Side-chain replacements in a nanobody against a DUF6455 family protein

The target is a DUF6455 family protein from Paracoccaceae: MTEQSGLHQGRPIRLGPVMPHVWKVKRMAKANSVDLSAALQAGALSVDDWARMVTRCRGCQWVDGCATWLDRTEKADHAPEACLNRDALARLRAEDPA

The starting nanobody, or binder, is: QVQLVESGGGLVQAGGSLRLSCAASGYLSDDTIVGWFRQAPGKEREGVAAMLLGVGAALYADSVKGRFTISRDKGKNTVYLQMDSLKPEDTATYYCAADLDGKKIYGPDQWGQGTQVTVSS

Predicted structure:
């Protein structure tokens, strides 16, 4: 899917770099008891879906809050309300809660 | 402790290709992300590619998408970075890295020593 990065309504802010957000998405998923590798293997998450989660994170305005939350949270029952991936993580958690 | 060792760097003309190797000294779990990063003198280290090992799914920085390919040979416990259509701007020390512990907020927690790639015009 080629709709990643560089496609923004309003385009006042460039997307952040990809790689910090790849790791941030994994860390947030882990904190919410979502195993991204297992989800991809089971087909609950496509590679395109994973890329979309990273793209959402790259456009997030809650950067400092997210970093603070991740630093202080090893596990939680759900993603913080401000996380743009909260709904995706909730769906993945419901489909593969382990 | 698992160690990561890069090799395959060198001097190459613009437009050329190189393949970097990252050999792991021990087990890498299926949920490990292995990434390639680079740092040019006077610049911050930046990630260029990452692979989620179990499924082999990969994501790339915009600056290298279409030119770089990350891959894995599980039998050799090695991750590769194929770099095609190289540009002088790709000149940097390249590092292999992974999230082995998984407790860092974001980014890898184990790094290789790096291999130099120099692209001449």
């Amino acid at each position: 899917m080629t709709e990643q990065s560089g496609l923004h309504q309003g385009r006042p802010i460039r997307l952040g770099p990809v790689m910090p957000h790849v790791w941030k998405v994994k860390r947030m998923a882990k904190a919410n008891s979502v195993d991204l590798s297992a989800a991809l293997q089971a087909g609950a998450l496509s590679v395109d879906d994973w890329a979309r989660m990273v793209t959402r994170c790259r456009g997030c305005q809650w950067v400092d809050g997210c970093a603070t939350w991740l630093d202080r949270t090893e596990k939680a029952d759900h993603a913080p309300e401000a996380c743009l991936n909260r709904d995706a993580l909730a769906r993945l958690r419901a489909e593969d809660p382990a | 402790q698992v160690q990561l060792v890069e090799s395959g760097g060198g001097l190459v003309q613009a437009g050329g290709s190189l393949r970097l190797s990252c050999a792991a000294s021990g087990y890498l779990s299926d949920d490990t992300i292995v990434g390639w990063f680079r740092q040019a003198p006077g610049k911050e280290r930046e990630g260029v590619a990452a692979m989620l090992l179990g499924v082999g799914a990969a994501l790339y920085a915009d600056s290298v998408k279409g030119r770089f390919t990350i891959s894995r040979d599980k039998g050799k416990n090695t991750v590769y970075l194929q770099m095609d259509s190289l540009k002088p701007e790709d000149t940097a020390t390249y590092y292999c890295a992974a999230d082995l512990d998984g407790k860092k907020i974001y980014g890898p927690d184990q790094w290789g020593q790096g291999t130099q790639v120099t692209v001449s015009s």

The site is mostly helical. Target residues Met19, Val22, Trp23, Leu36, Leu40 and Trp50 offer hydrophobic surface, while Lys24, Lys26, Arg27, Asp35, Ser37 and Gln41 supply charged and polar groups. Numbering runs sequentially along each chain and follows no antibody scheme.

All structures and binding effects described here are computed, and none is measured. Each variant is built from and compared with the reference, the best design so far, which at first is the starting nanobody.

1. Q: Binder Ile33, in CDR1, lies against target Val22, Trp23 and Lys26. What does I33L do? A: Predicted binding is improved, and I33L enters the reference. Leu33 keeps the contacts with Trp23 and Lys26 but gives up Val22, while binder Leu52 now reaches Lys26. The two side chains are equal in size, so shape is the likely cause: branching farther from the backbone may fit this spot better.

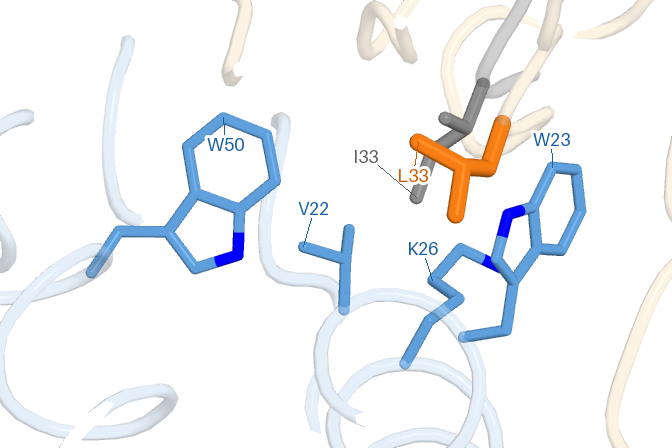
I33L, with the old side chain in gray, the new one in orange, and target Val22, Trp23, Lys26 and Trp50 in blue. In every panel, a dashed line is a polar contact in that particular model; the description keeps to bonds found in a majority of the models.

2. Q: In CDR2, binder Val55 rests on target Leu40 and makes a backbone hydrogen bond to Ser37, while binder Ala58 grazes target Trp50. What follows from V55L with A58Y? A: The predicted loss is large, so the reference stands. Leu55 contacts target Leu40 and Gln41 but lacks the hydrogen bond, and Tyr58 still only grazes Trp50. The missing bond or the added bulk could be responsible.

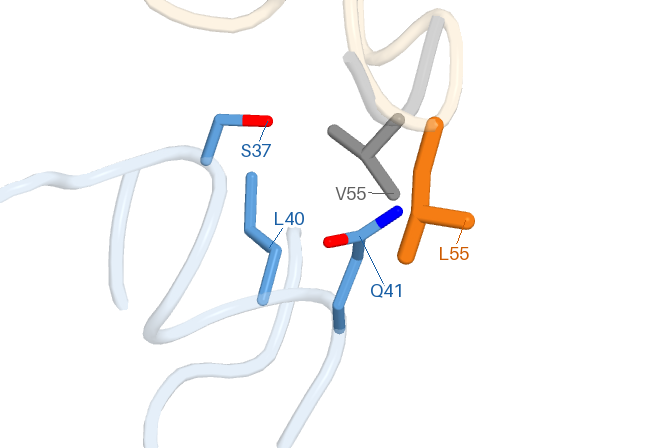
V55L beside target Ser37, Leu40 and Gln41.

3. Q: Binder Leu52 contacts target Lys26, Leu36, Ser37 and Trp50. In CDR3, Tyr106 meets target Lys24, Arg27, Ala67 and Leu70, and Pro108 sits on target Trp23. How do L52Y, Y106T and P108L fare together? A: The modelled interaction gets weaker, and none is kept. Tyr52 trades Lys26 for target Leu40, Thr106 and Leu108 find no lasting partner, and binder Asp31 loses its backbone hydrogen bond to Lys26. Thinner contact around Trp23 and Lys26 plausibly contributes, though no single replacement can be blamed.

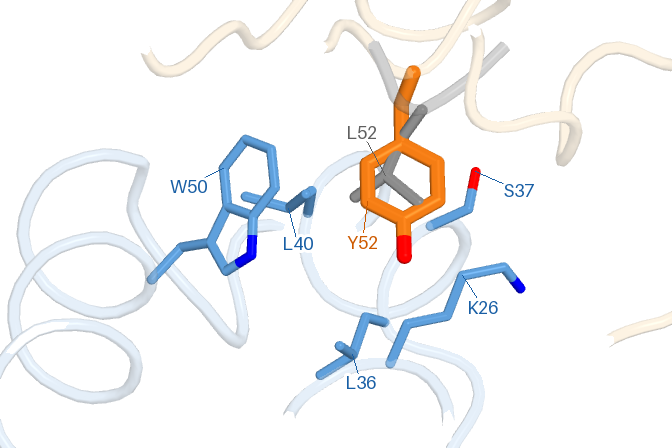
L52Y among target Lys26, Leu36, Ser37, Leu40 and Trp50.

4. Q: Binder Asp30 makes a backbone hydrogen bond to target Ser37, which binder Gly54 just brushes. Binder Leu59 lies against target Val22, Trp50 and Ala51. What comes of D30S, G54R and L59W? A: Predicted binding is sharply reduced, and the variant is dropped. Ser30 keeps the bond, Arg54 skims target Ser37 and Gln41, and Trp59 adds target Val18, Met19 and Val54. These wider contacts do not explain the loss, although crowding by the larger side chains is possible.

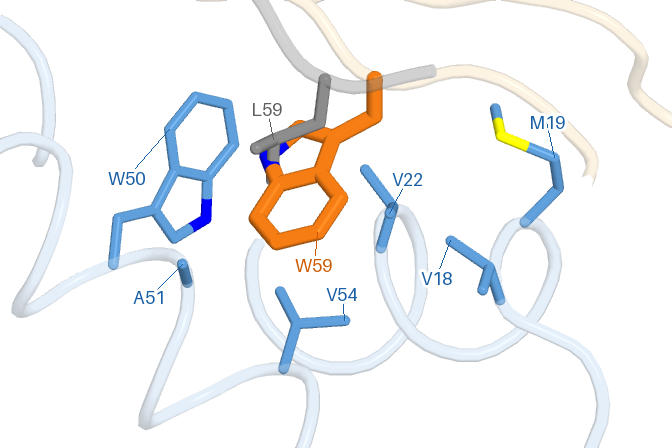
L59W with target Val18, Met19, Val22, Trp50, Ala51 and Val54.

5. Q: The ring of binder Pro108 rests on target Trp23. What is the effect of P108W alone? A: The predicted effect is strongly negative, so proline stays. Trp108 contacts target Met19 instead, and binder Leu33 and Phe37 also lose their packing against Trp23. The bulky indole appears to disrupt a hydrophobic cluster around that tryptophan, and losing proline's rigidity may also alter the loop.

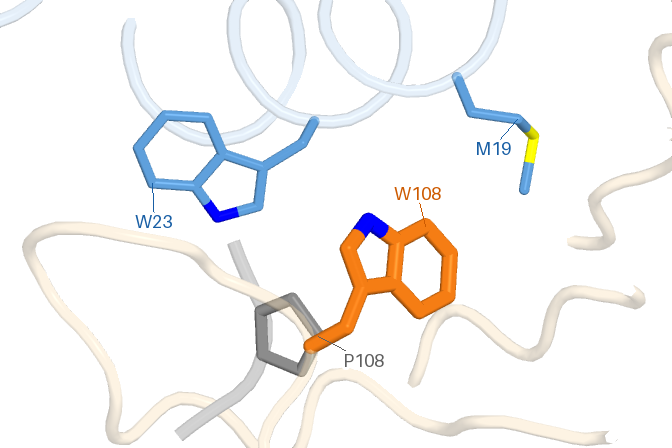
P108W near target Met19 and Trp23.

6. Q: Binder Asp30 bonds through its backbone to target Ser37. In CDR3, Asp99 touches target Trp23 and forms a salt bridge with Lys26, while Ile105 grazes target Arg27. What happens with D30N, D99G and I105F? A: Predicted binding is essentially unchanged, and the reference stands. Asn30 keeps the bond, Gly99 loses the bridge and hardly reaches Trp23, and Phe105 brushes target Arg27, Ala67 and Asp71. The salt bridge seems dispensable, unless the other replacements offset its loss.

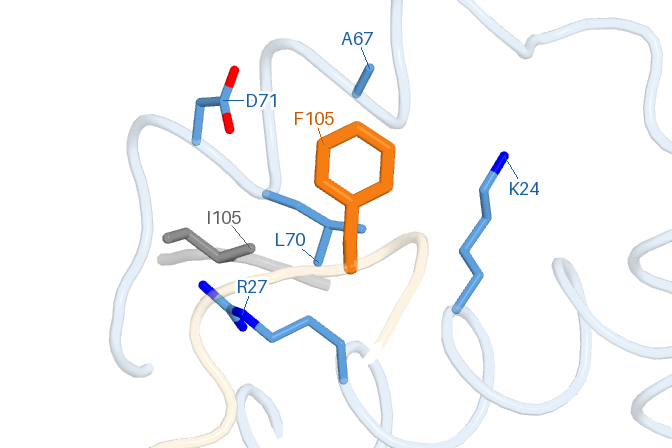
I105F, with the old binder laid onto the new pose, near target Lys24, Arg27, Ala67, Leu70 and Asp71.

7. Q: Binder Asp31 has a backbone hydrogen bond and a salt bridge to target Lys26, and lies against the like-charged target Asp35. Binder Val55 engages target Ser37 and Leu40, and binder Ile105 grazes target Arg27. What do D31N, V55T and I105T bring? A: They give a predicted gain, and all join the reference. Asn31 loses the bridge, keeps its other contacts and hydrogen bonds to the Ser37 backbone. Thr55 lies against target Leu40 and Gln41, and Thr105 makes a backbone hydrogen bond to Arg27. Small neutral polar groups may suit these partly polar surroundings, but their contributions are not separated.

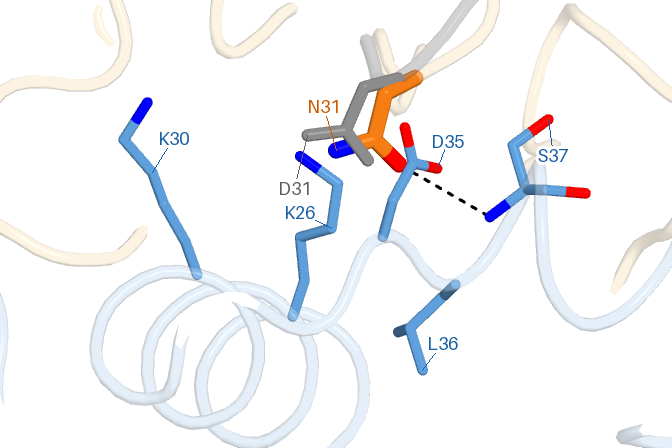
D31N beside target Lys26, Lys30, Asp35, Leu36 and Ser37.

8. Q: Binder Val34 makes only glancing contact with target Trp23. How does V34F fare? A: The predicted effect is about neutral, and valine stays. Phe34 engages Trp23 no more closely, although binder Leu33 picks up target Val22 and binder Thr105 picks up target Ala67. This side chain probably points away from the interface.

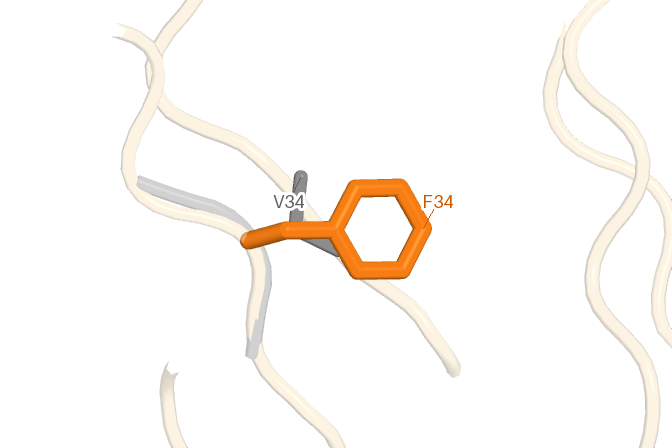
V34F in the binder, with no target residue close enough to be drawn.

9. Q: Binder Leu33 now sits against target Trp23, Lys26 and Trp50. What does the reversal L33I do? A: The modelled interaction gets much weaker, so leucine is retained. Ile33 regains target Val22 but misses Trp50. Binder Asn31 loses its contacts with target Asp35 and the Ser37 backbone, and binder Leu52 leaves Lys26. Together with variant 1, this suggests that the shape at position 33 helps seat the neighbouring binder residues.

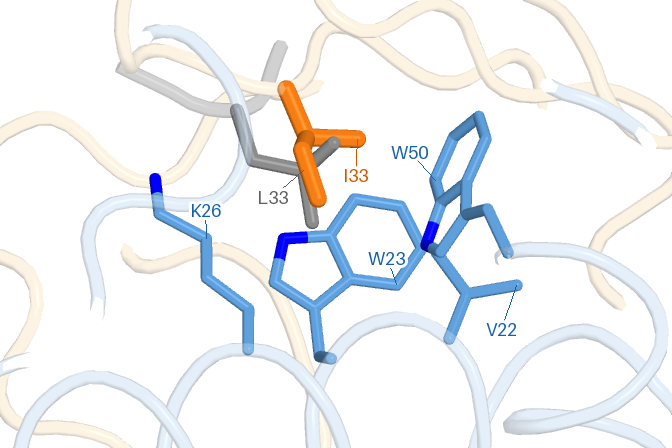
L33I with target Val22, Trp23, Lys26 and Trp50.

10. Q: Binder Asn31 touches target Asp35 and has hydrogen bonds to Lys26 and the Ser37 backbone. What results from lengthening it with N31Q? A: Predicted binding stays about level, and the replacement is not kept. Gln31 retains Lys26 and Asp35 but loses the Ser37 bond, while binder Thr55 gains packing on Ser37. That bond by itself appears to matter little, or to be easily compensated.

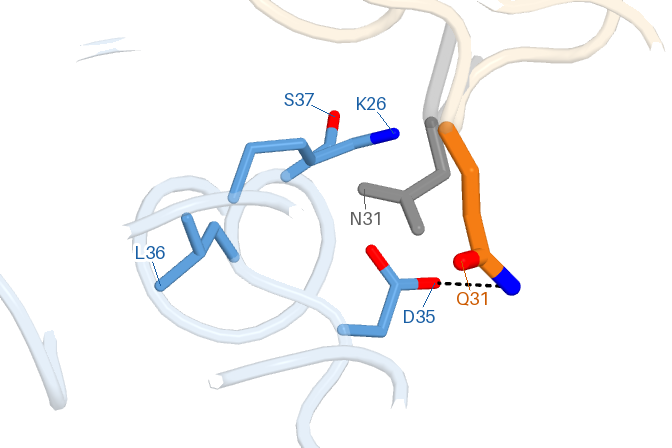
N31Q near target Lys26, Asp35, Leu36 and Ser37.

11. Q: Binder Ala50 lightly touches target Met19, Val22, Trp23 and Trp50, and binder Leu52 nestles against target Lys26, Leu36 and Trp50. What about A50S with L52F? A: Predicted binding is reduced, and both are discarded. Ser50 grazes Met19 and Val22. Phe52 adds target Ser37 and Leu40, but binder Asn31 loses its hold on target Lys26, Asp35 and Ser37. The ring may displace CDR1, as tyrosine may in variant 3, or serine may be ill suited to its hydrophobic neighbours.

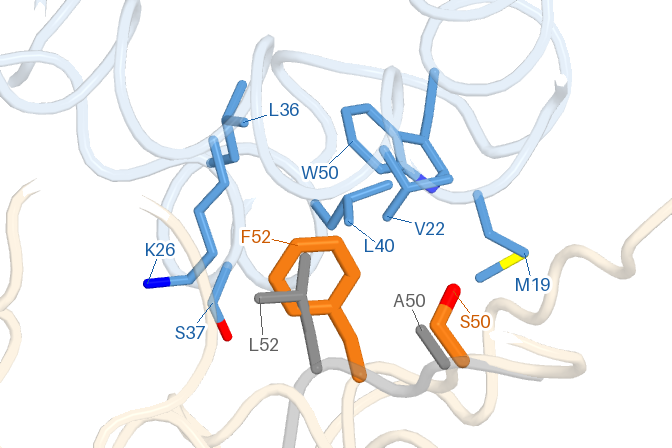
L52F and A50S among target Met19, Val22, Lys26, Leu36, Ser37, Leu40 and Trp50.

12. Q: Binder Gly54 makes a backbone hydrogen bond to target Gln41. In CDR3, Tyr106 lies on target Lys24 and Arg27, and Gly107 brushes target Trp23. What do G54W, Y106R and G107L do? A: There is no clear predicted gain or loss, so the reference stands. Trp54 leans on Gln41, Arg106 forms a salt bridge with target Asp71, and Leu107 contacts target Trp23, Lys26 and Arg27. Binder Asn31, Thr55 and Asp99 give up some contacts, which may cancel any benefit.

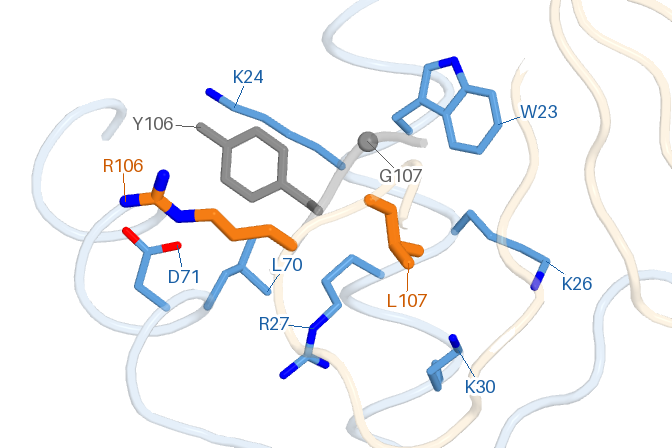
Y106R and G107L with target Trp23, Lys24, Lys26, Arg27 and Asp71.

13. Q: Binder Leu53 has no consistent target contact, while binder Tyr106 rests on target Lys24 and Arg27. What follows from L53W with Y106T? A: The modelled interaction gets stronger, and both enter the reference. Trp53 also lacks a consistent partner, and Thr106 keeps Lys24 and Arg27. Binder Asn31 adds a hydrogen bond to the target Leu36 backbone and binder Lys104 reaches target Thr73, though binder Thr105 loses its bond to Arg27. The benefit may come from the loops resettling, and neither replacement can be credited alone.

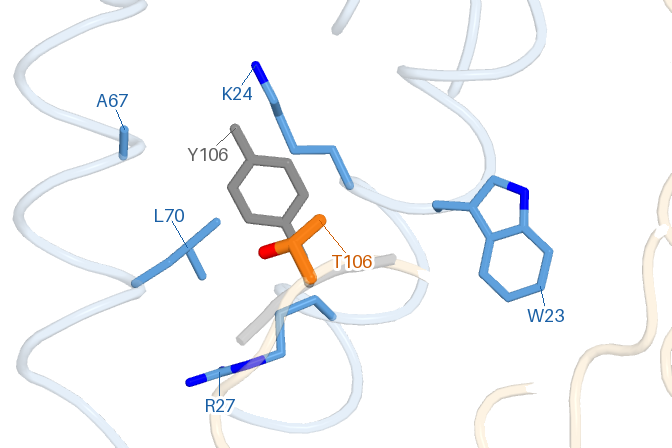
Y106T near target Trp23, Lys24, Arg27, Ala67 and Leu70.

14. Q: Binder Asn31 now touches target Asp35 and bonds to Lys26 and the backbones of Leu36 and Ser37. What does the reversal N31D do? A: Predicted binding is roughly unchanged, and asparagine stays. Asp31 restores the Lys26 salt bridge but loses the Ser37 bond and puts negative charge beside Asp35. These effects may balance, which cautions against crediting variant 7 to D31N alone.

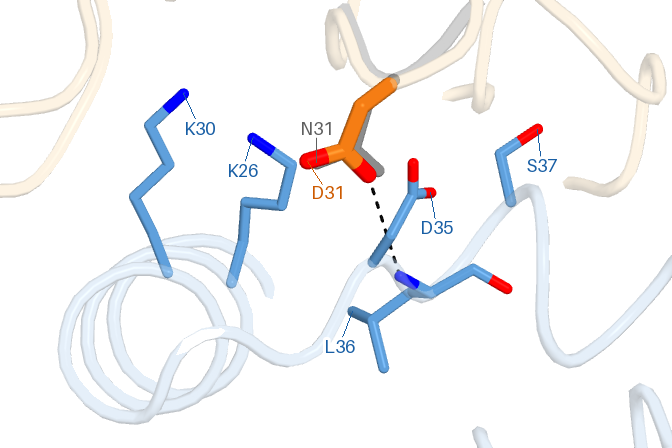
N31D beside target Lys26, Lys30, Asp35, Leu36 and Ser37.

15. Q: Binder Leu33 contacts target Trp23, Lys26 and Trp50; binder Leu52 contacts target Lys26, Leu36, Ser37 and Trp50; and binder Thr106 meets target Lys24 and Arg27. How do L33F, L52I and T106N fare? A: The predicted effect is negative, and none is carried forward. Phe33 adds target Val22 and Leu36, Ile52 loses Lys26 and Leu36, and Asn106 only skims Trp23 and Lys24. The paired leucines may fill this space better, although the looser contact at position 106 could also be the cause.

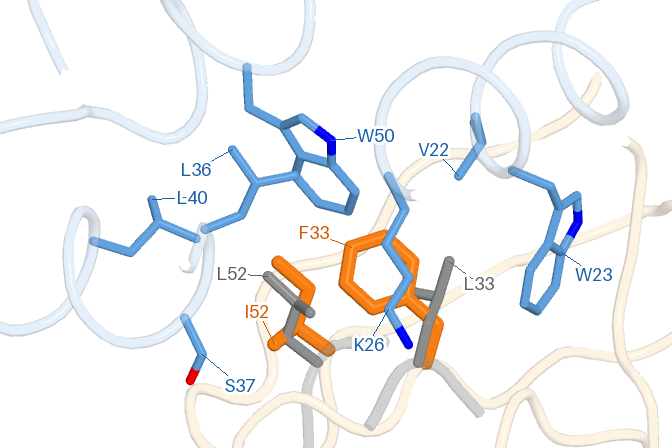
L33F and L52I among target Val22, Trp23, Lys26, Leu36, Ser37, Leu40 and Trp50.

16. Q: Binder Asp101, in CDR3, has no lasting contact with the target. What is the effect of D101E? A: The modelled interaction is about as strong as before, and the reference stands. Glu101 just reaches target Lys30, probably too marginally for the opposite charges to matter.

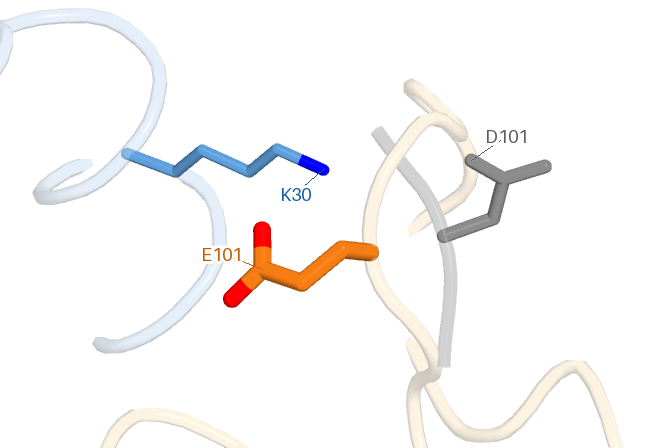
D101E near target Lys30.

17. Q: Binder Val34 still only brushes target Trp23. What does V34L do? A: Predicted binding is again about unchanged, and valine remains. Leu34 has the same faint contact. As with phenylalanine, the extra hydrophobic surface apparently finds no target surface to cover.

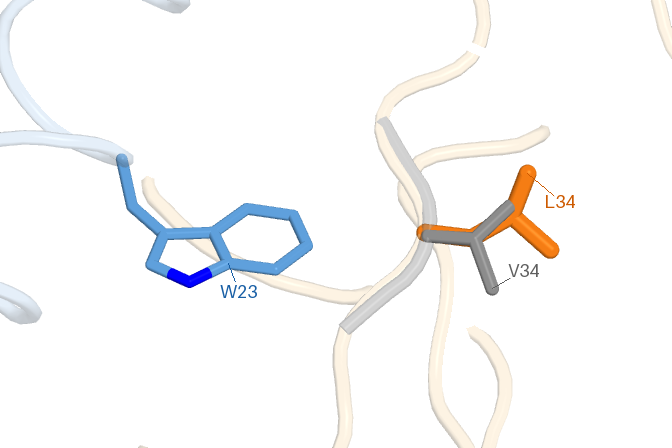
V34L in the binder, with target Trp23.

18. Q: Binder Asn31 engages target Lys26, Asp35, Leu36 and Ser37. Binder Lys104 makes a backbone hydrogen bond to target Arg27 and lies along Thr73 and Glu74. What comes of N31W with K104E? A: The result is a predicted loss, and both are dropped. Trp31 spreads over target Lys26, Lys30, Val34 and Asp35 but lacks the bonds to Leu36 and Ser37, while Glu104 merely grazes Arg27. Lost hydrogen bonds or repulsion from Glu74 could each account for this.

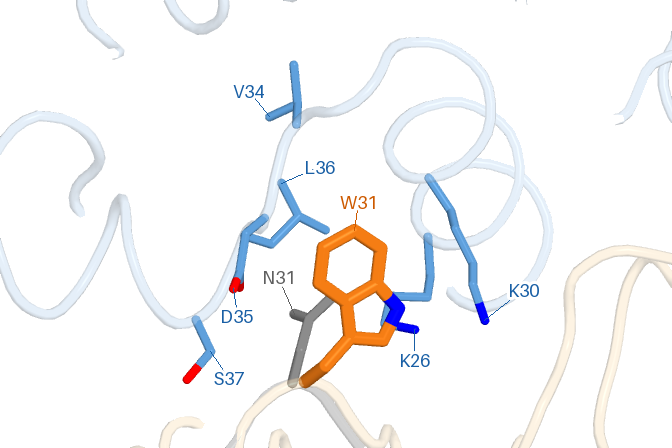
N31W with target Lys26, Lys30, Val34, Asp35, Leu36 and Ser37.

The best design overall is variant 13, carrying D31N, I33L, L53W, V55T, I105T and Y106T. Its predicted binding is greatly improved over the start, and its interface is modelled with confidence.

Its sequence is: QVQLVESGGGLVQAGGSLRLSCAASGYLSDNTLVGWFRQAPGKEREGVAAMLWGTGAALYADSVKGRFTISRDKGKNTVYLQMDSLKPEDTATYYCAADLDGKKTTGPDQWGQGTQVTVSS

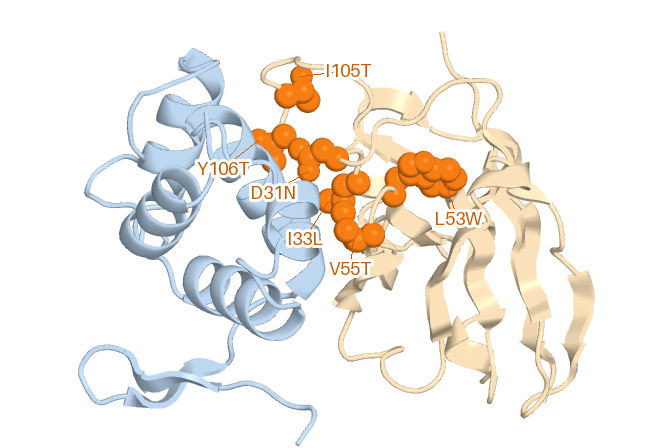
The whole final complex, with the target in pale blue, the binder in pale orange, and side chains that differ from the start as orange spheres.

For this target, the predictions favor moderately sized hydrophobic side chains fitted around Trp23, Lys26 and Trp50. The clearest preferences, both isolated by single replacements, are leucine over isoleucine at binder position 33 and proline over tryptophan at 108. Binder Phe37, Leu52, Ala57 and Leu59 complete this core.

Around it, the predictions favor polar residues, on evidence from combined replacements: threonine at binder positions 55, 105 and 106, with Lys104 retained near target Glu74. Binder position 31 accepts asparagine, glutamine or aspartate, each keeping the backbone hydrogen bond to target Lys26. Binder positions 34 and 101 are indifferent to the replacements tried.

The predictions disfavor disturbing the cluster around target Trp23. Every variant with an aromatic replacement at binder position 31, 33, 52, 58, 59 or 108 shows a predicted loss, though only at 108 is the ring tested alone. Several of those rings touch more of the target than the residues they replace, so wider contact is a poor guide unless the neighbouring interactions and the fit are preserved.